The starting design is a 78-residue minibinder that lays its first and third helices against dihydroneopterin aldolase from Candidatus Bathyarchaeota.

Target sequence: MGRIDPAKKYFDPSITDRERAIFEGGITLGAIYHQFVGIPITKNKKLAKILEKVITETMKIQPYKTDVKVRINLKKLKKSGKTPYSYETLKGEHLDVKVKTSYGKAKAILRMRYIPKLNYTLMYVEKVTPKKP

Starting binder sequence: HLTREEREALLAALKAAVVEFIKDYAKVGKAEYDVVNSEEFKKSDKKTQKKIRKYFEKKVEEAHDKLLATVDALLALN

Here is the predicted structure of the unmutated complex.
């Protein structure tokens, strides 16, 4: 027996499972950006790995998430030039995120990553299944 | 299993742990910077210099281990 979703009655009744899966993924991308952009980071790989784990585990427990993968790209951190113990702040351009969602029979894959040609960190829907009739 | 309030509290605690790590990291790094730029360090032999650098490396590793242990404990409480 399928799980009852008590929030469904608040959605426009025309919203499909595909659209719901996409929406829930967008919430997670937004949450990652707003909760973690601005925290301190360094070029230290151990810290980056711990941060990836923190983001992944805290976002995976949000509803309808089936997977969250996060990589922090340290190459875009600017060299401080002040001291070896200086730190920077996490920015969207450092994040490479993949979020998978499931709602009903629908599944979605969403991304947040830096797009060099756009000079912009883009949040977008990479794939949704099943395909539209 | 976690309520919205519980998820938010967990996130706040994890972020606070990262901030505490950065404070520890900065303290160790400043201490190392001061030591390796001192005249006493520069005059010491290479074996002593290596030992001192390994001491600070160990201190940074301890800070990382503390952070990871805190993160793992917080995640396990959910």
């Amino acid at each position: 027996m399928g799980r009852i979703d008590p929030a469904k009655k608040y959605f426009d009744p025309s919203i499909t499972d595909r659209e719901r899966a996409i929406f829930e993924g967008g919430i997670t991308l937004g949450a990652i950006y707003h909760q973690f952009v601005g925290i301190p980071i360094t070029k230290n790989k151990k810290l980056a790995k711990i941060l990836e784990k923190v983001i992944t585990e805290t976002m995976k427990i949000q509803p309808y998430k089936t997977d969250v993968k996060v990589r922090i790209n340290l190459k875009k951190l600017k060299k401080s030039g002040k001291t070896p113990y200086s730190y920077e702040t996490l920015k969207g351009e450092h994040l490479d995120v993949k979020v998978k969602t499931s709602y009903g029979k629908a599944k979605a894959i969403l991304r947040m990553r830096y797009i060099p040609k756009l000079n912009y960190t883009l949040m977008y829907v990479e794939k949704v299944t099943p395909k539209k009739p | 299993h976690l309520t919205r309030e519980e998820r938010e509290a967990l996130l706040a605690a994890l972020k606070a742990a990262v901030v505490e790590f950065i404070k520890d990291y900065a303290k160790v790094g400043k201490a190392e910077y001061d030591v390796v730029n001192s005249e006493e360090f520069k005059k010491s032999d290479k074996k002593t210099q290596k030992k001192i650098r390994k001491y600070f490396e160990k201190k940074v590793e301890e800070a990382h281990d503390k952070l990871l242990a805190t993160v793992d404990a917080l995640l396990a409480l959910n």

All structures and binding effects here are model predictions, not experimental findings.

Along the binder's first helix, Leu11, Leu14, Val18 and Phe21 cover a largely nonpolar target surface, Lys15 hydrogen-bonds to target Gln35, and Tyr25 and Tyr33 rest on target Tyr85. On the third helix, Glu61 and Asp72 form salt bridges with target Lys46 and Lys53. Each step makes substitutions in the reference, the best binder so far.

Step 1. What does L14Q/E61V do to affinity for the target?

Result: Predicted affinity falls sharply, and no reliable pose emerges. Gln14 puts a polar amide where leucine touched target Val54, and Val61 cannot form a salt bridge with target Lys46. Either could be responsible.

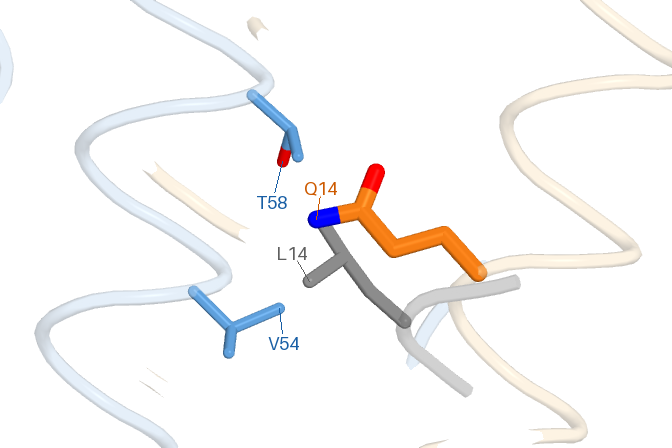
L14Q near target Val54 and Thr58, with the variant laid onto the earlier pose (old side chain gray, new orange, target residues blue). Here and below, any dashes link polar atoms that lie close in one sampled model; the text counts only contacts that most of the models share.

Step 2. Is D72N predicted to strengthen or weaken binding?

Result: Neither, so the reference stays. The salt bridge to target Lys53 becomes a hydrogen bond, suggesting that a neutral polar partner suffices here.

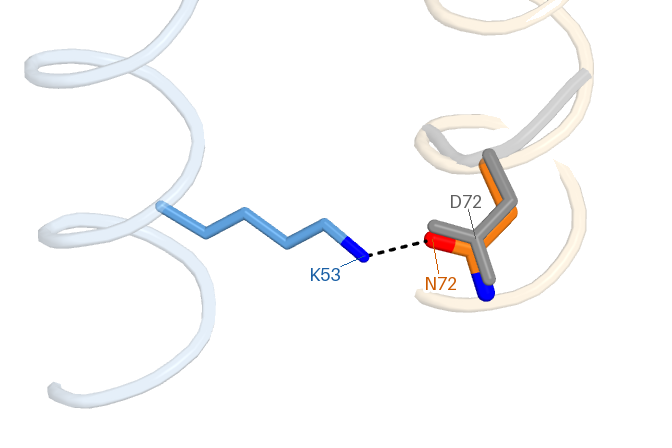
D72N beside target Lys53.

Step 3. Does K15Q/Y33V improve the fit to the target?

Result: No, predicted binding worsens, and the pose becomes uncertain. The substitutions remove the lysine that bonded to target Gln35 and the ring that lay on target Tyr85. Their effects cannot be separated.

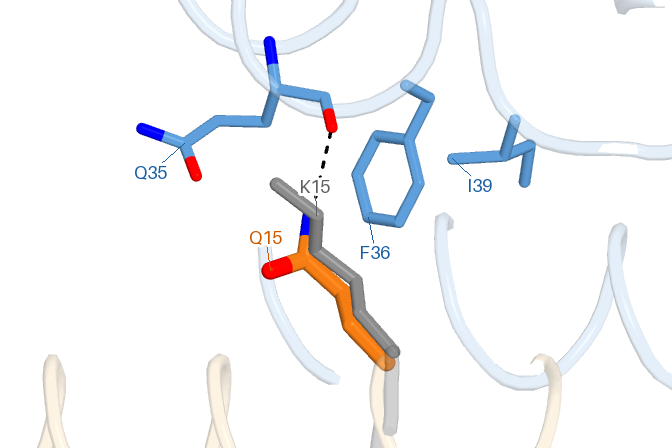
K15Q with target Gln35, Phe36 and Ile39.

Step 4. If only variants that improve binding are worth making, does L14K/A26D qualify?

Result: It doesn't; predicted binding drops steeply, with no dependable pose. Charges replace the leucine on target Val54 and the alanine grazing target Tyr85. Burying either would probably be costly.

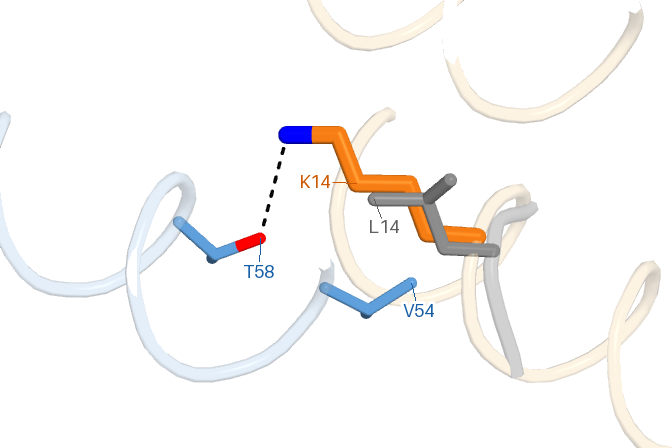
L14K near target Val54 and Thr58.

Step 5. What does R7F/Y33Q/N78Q do to affinity?

Result: It raises predicted affinity and becomes the reference. Arg7 lay against target Ile61, whereas Phe7 packs on target Thr58 and Gln62. Gln78 reaches target Ile61, which Asn78 did not, while Gln33 largely lets go of target Tyr85. Binder Tyr25 also picks up target Pro84. The new ring may suit its site better than a charge, but no substitution is tested alone.

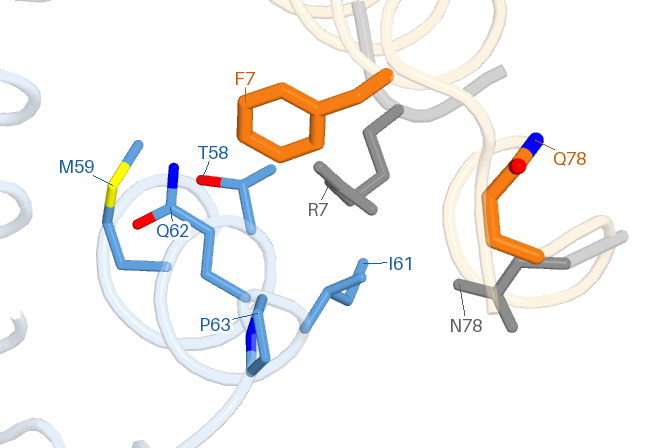
R7F and N78Q around target Thr58, Ile61 and Gln62.

Step 6. Is L10I/L11K predicted to strengthen or weaken binding?

Result: It is predicted to weaken it greatly. Ile10 loses leucine's marginal contacts, and Lys11 keeps target Gln35 but leaves Phe36 and Thr58. The binder shifts, breaking its Lys15 hydrogen bonds and pulling its Val18 off target Leu51. A charge at the well-packed position 11 is the likelier cause.

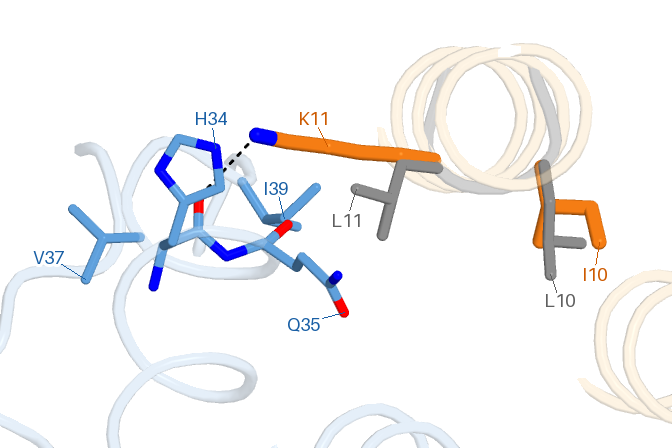
L10I/L11K near target Gln35, Val37 and Ile39, with the old binder laid onto the new pose.

Step 7. Does F7L/K15Q/L68M improve the fit?

Result: No, predicted binding is much worse, and the binder cannot be placed with confidence. The ring on target Thr58 and Gln62, the lysine on target Gln35 and the leucine on target Ile50 all change together, so blame cannot be assigned.

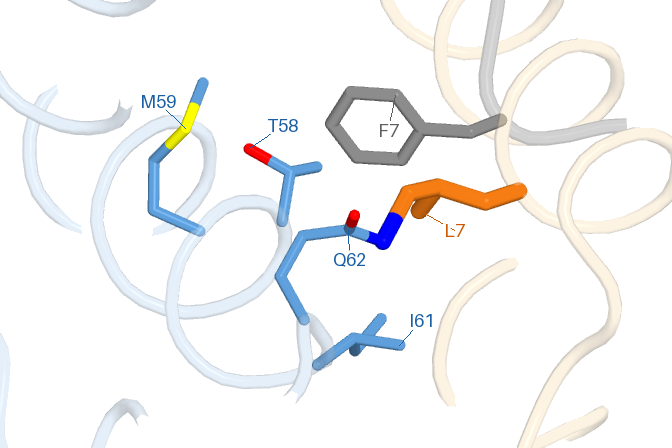
F7L with target Thr58, Met59, Ile61 and Gln62.

Step 8. Does K15E qualify as an improvement worth making?

Result: It doesn't; predicted binding falls a long way. Glu15 touches target Ile39 but loses the hydrogen bonds to target Gln35. Lysine can donate a hydrogen bond to a backbone carbonyl and a carboxylate cannot, which plausibly explains the loss.

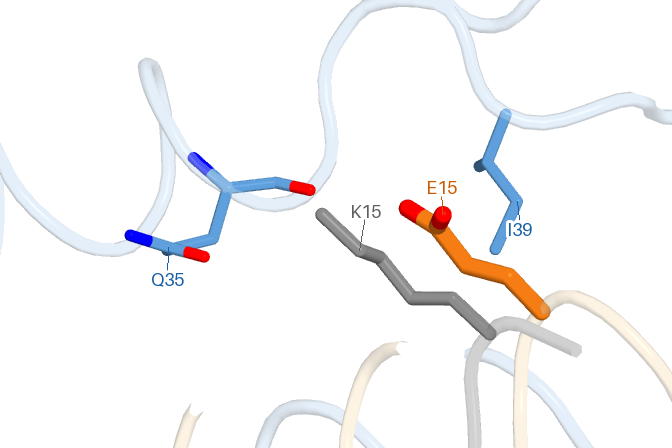
K15E with target Gln35 and Ile39.

Step 9. What does E32F do to affinity?

Result: Nothing meaningful is predicted, and the reference stands. Glu32 only brushed target Pro84, while Phe32 packs on both Pro84 and Tyr85. Binder His64, however, loses its hydrogen bond to target Asn44, perhaps offsetting the added contact.

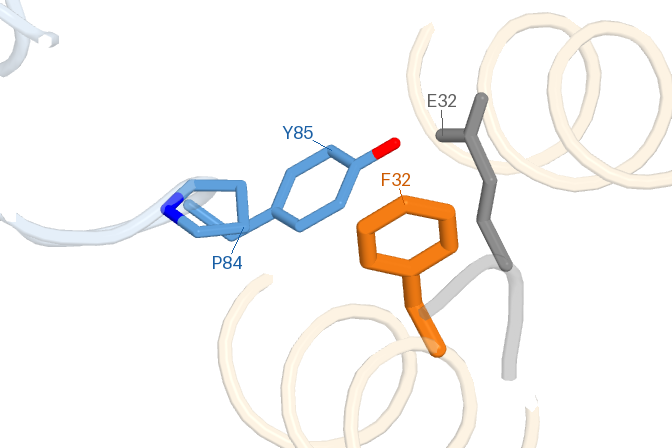
E32F beside target Pro84 and Tyr85.

Step 10. Is K15I/Y25F/A26M predicted to strengthen or weaken binding?

Result: It is predicted to weaken it. Ile15 trades the hydrogen bonds with target Gln35 for packing on Phe36. Phe25 stays on target Thr42 but lacks the hydroxyl that bonded to the backbone of target Pro84. Position 26 moves from target Tyr85 to Tyr87. Given step 8, losing lysine is a reasonable suspect.

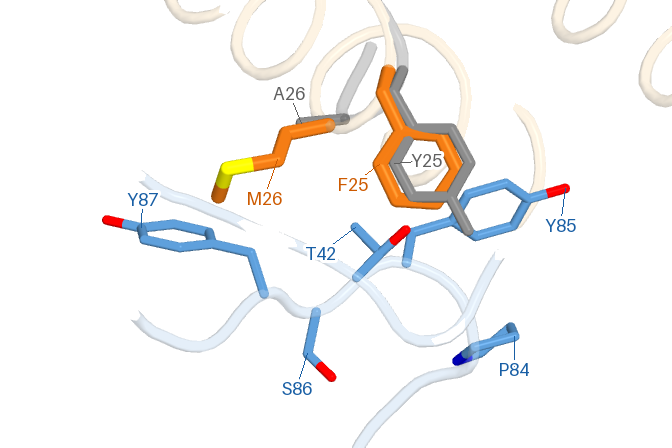
Y25F and A26M among target Thr42, Pro84, Tyr85 and Tyr87.

Step 11. Does E61I improve the fit?

Result: No, predicted binding worsens markedly. Glutamate lay along target Lys46 and paired with its charge, whereas isoleucine hardly reaches it. This single substitution suggests that the salt bridge matters.

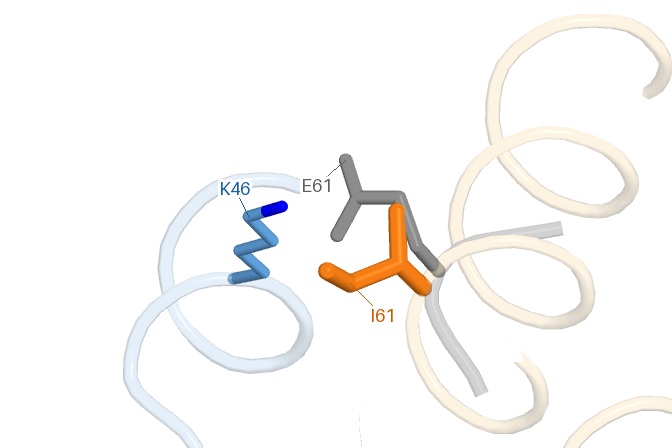
E61I beside target Lys46.

Step 12. Does A26V qualify as an improvement worth making?

Result: It does; predicted binding goes up, and this is the new reference. Alanine touched target Tyr85, while valine reaches target Tyr87. Binder Glu32 and Val60 now settle on that Tyr85, although binder Tyr25 leaves target Pro84. A slightly larger nonpolar group seems to fit this aromatic loop better.

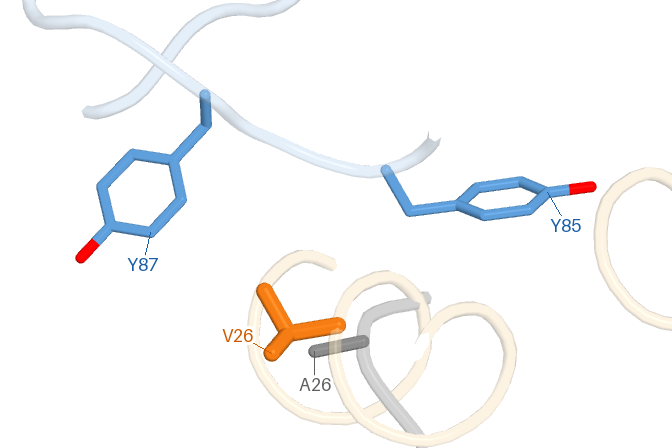
A26V with target Tyr85 and Tyr87.

Step 13. What does H64D do to affinity?

Result: Predicted affinity holds steady, so histidine stays. Asp64 keeps contact with target Lys46 but gives up target Leu47 and the hydrogen bond to Asn44. Attraction to the lysine may compensate, although no salt bridge appears.

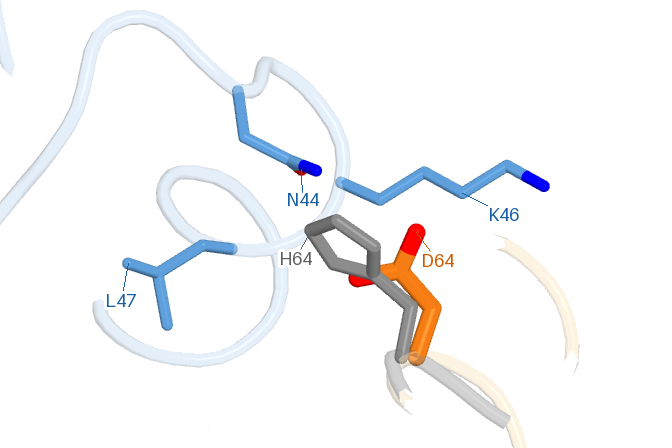
H64D with target Asn44, Lys46 and Leu47.

Step 14. Is Y25W predicted to strengthen or weaken binding?

Result: It is predicted to weaken it. Tryptophan touches target Thr42 and Tyr85 as tyrosine did, but binder Glu32 and Val60 come off that Tyr85. The bulkier ring may crowd out its neighbors.

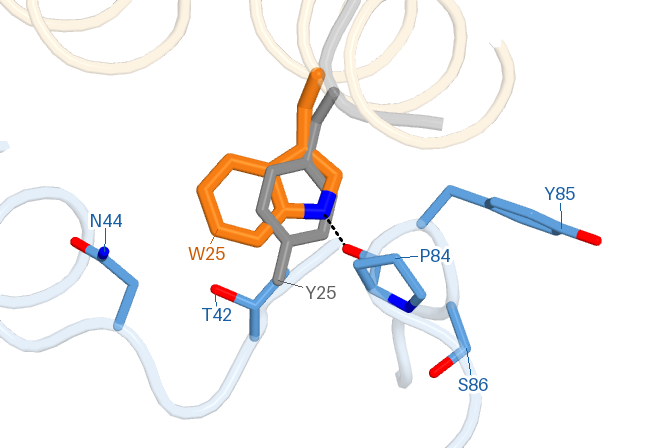
Y25W among target Thr42, Pro84 and Tyr85.

Step 15. Does L11I/E61D improve the fit?

Result: Yes, predicted binding improves, and the variant becomes the reference. Ile11 adds target Phe36 to the Gln35 and Thr58 that leucine touches in the preceding design. Asp61 preserves the salt bridge to target Lys46. Binder Lys15 keeps its bond to the backbone of target Gln35, loses the side-chain bond and gains target Ile39. Both substitutions retain the original chemistry and may refine its shape, but neither can be credited alone.

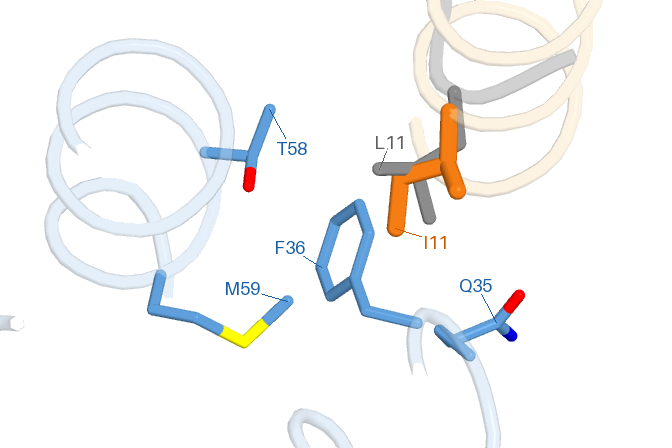
L11I with target Gln35, Phe36, Thr58 and Met59.

Step 16. Does Y25F/H64F qualify as an improvement worth making?

Result: It doesn't; predicted binding is flat, and the reference is unchanged. Phe64 extends histidine's packing to target Ile50. Phe25 holds target Thr42 but releases Tyr85, which also loses binder Glu32 and Val60 while gaining Val26 and Gln33. Gains and losses may cancel.

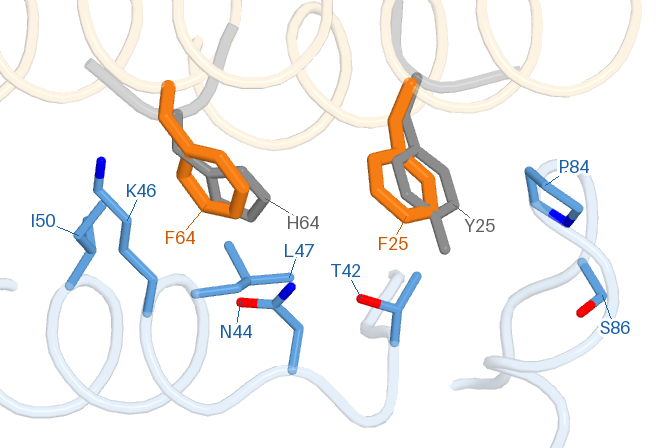
Y25F/H64F with target Thr42, Asn44, Lys46, Leu47 and Ile50.

The best design overall comes from step 15 and carries R7F/L11I/A26V/Y33Q/E61D/N78Q. Its interface is modelled confidently, and it is predicted to bind far better than the start.

Final binder sequence: HLTREEFEALIAALKAAVVEFIKDYVKVGKAEQDVVNSEEFKKSDKKTQKKIRKYFEKKVDEAHDKLLATVDALLALQ

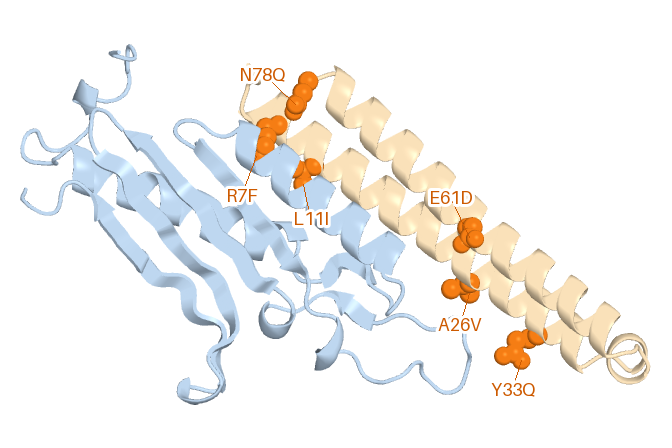
The final complex, with the target pale blue, the binder pale orange and side chains that differ from the start as orange spheres.

Against this target, the predictions favor a nonpolar binder face: phenylalanine at 7 near target Thr58 and Met59, and aliphatic side chains at 11 and 14 against target Phe36 and Val54. Binder Val18, Phe21, Leu67, Leu68 and Val71 complete the cover over target Leu47, Ile50, Leu51 and Val54. At the target's Tyr85 and Tyr87 loop, they favor tyrosine over tryptophan at binder position 25, and valine over alanine at 26.

Two polar anchors are also favored: lysine at binder position 15 for the backbone of target Gln35, and an acid at 61 for target Lys46. Binder positions 32, 64 and 72 appear more tolerant. The predictions argue against reversing the charge at 15, making 61 nonpolar and, on evidence from combined substitutions only, placing polar or charged side chains at 11 or 14.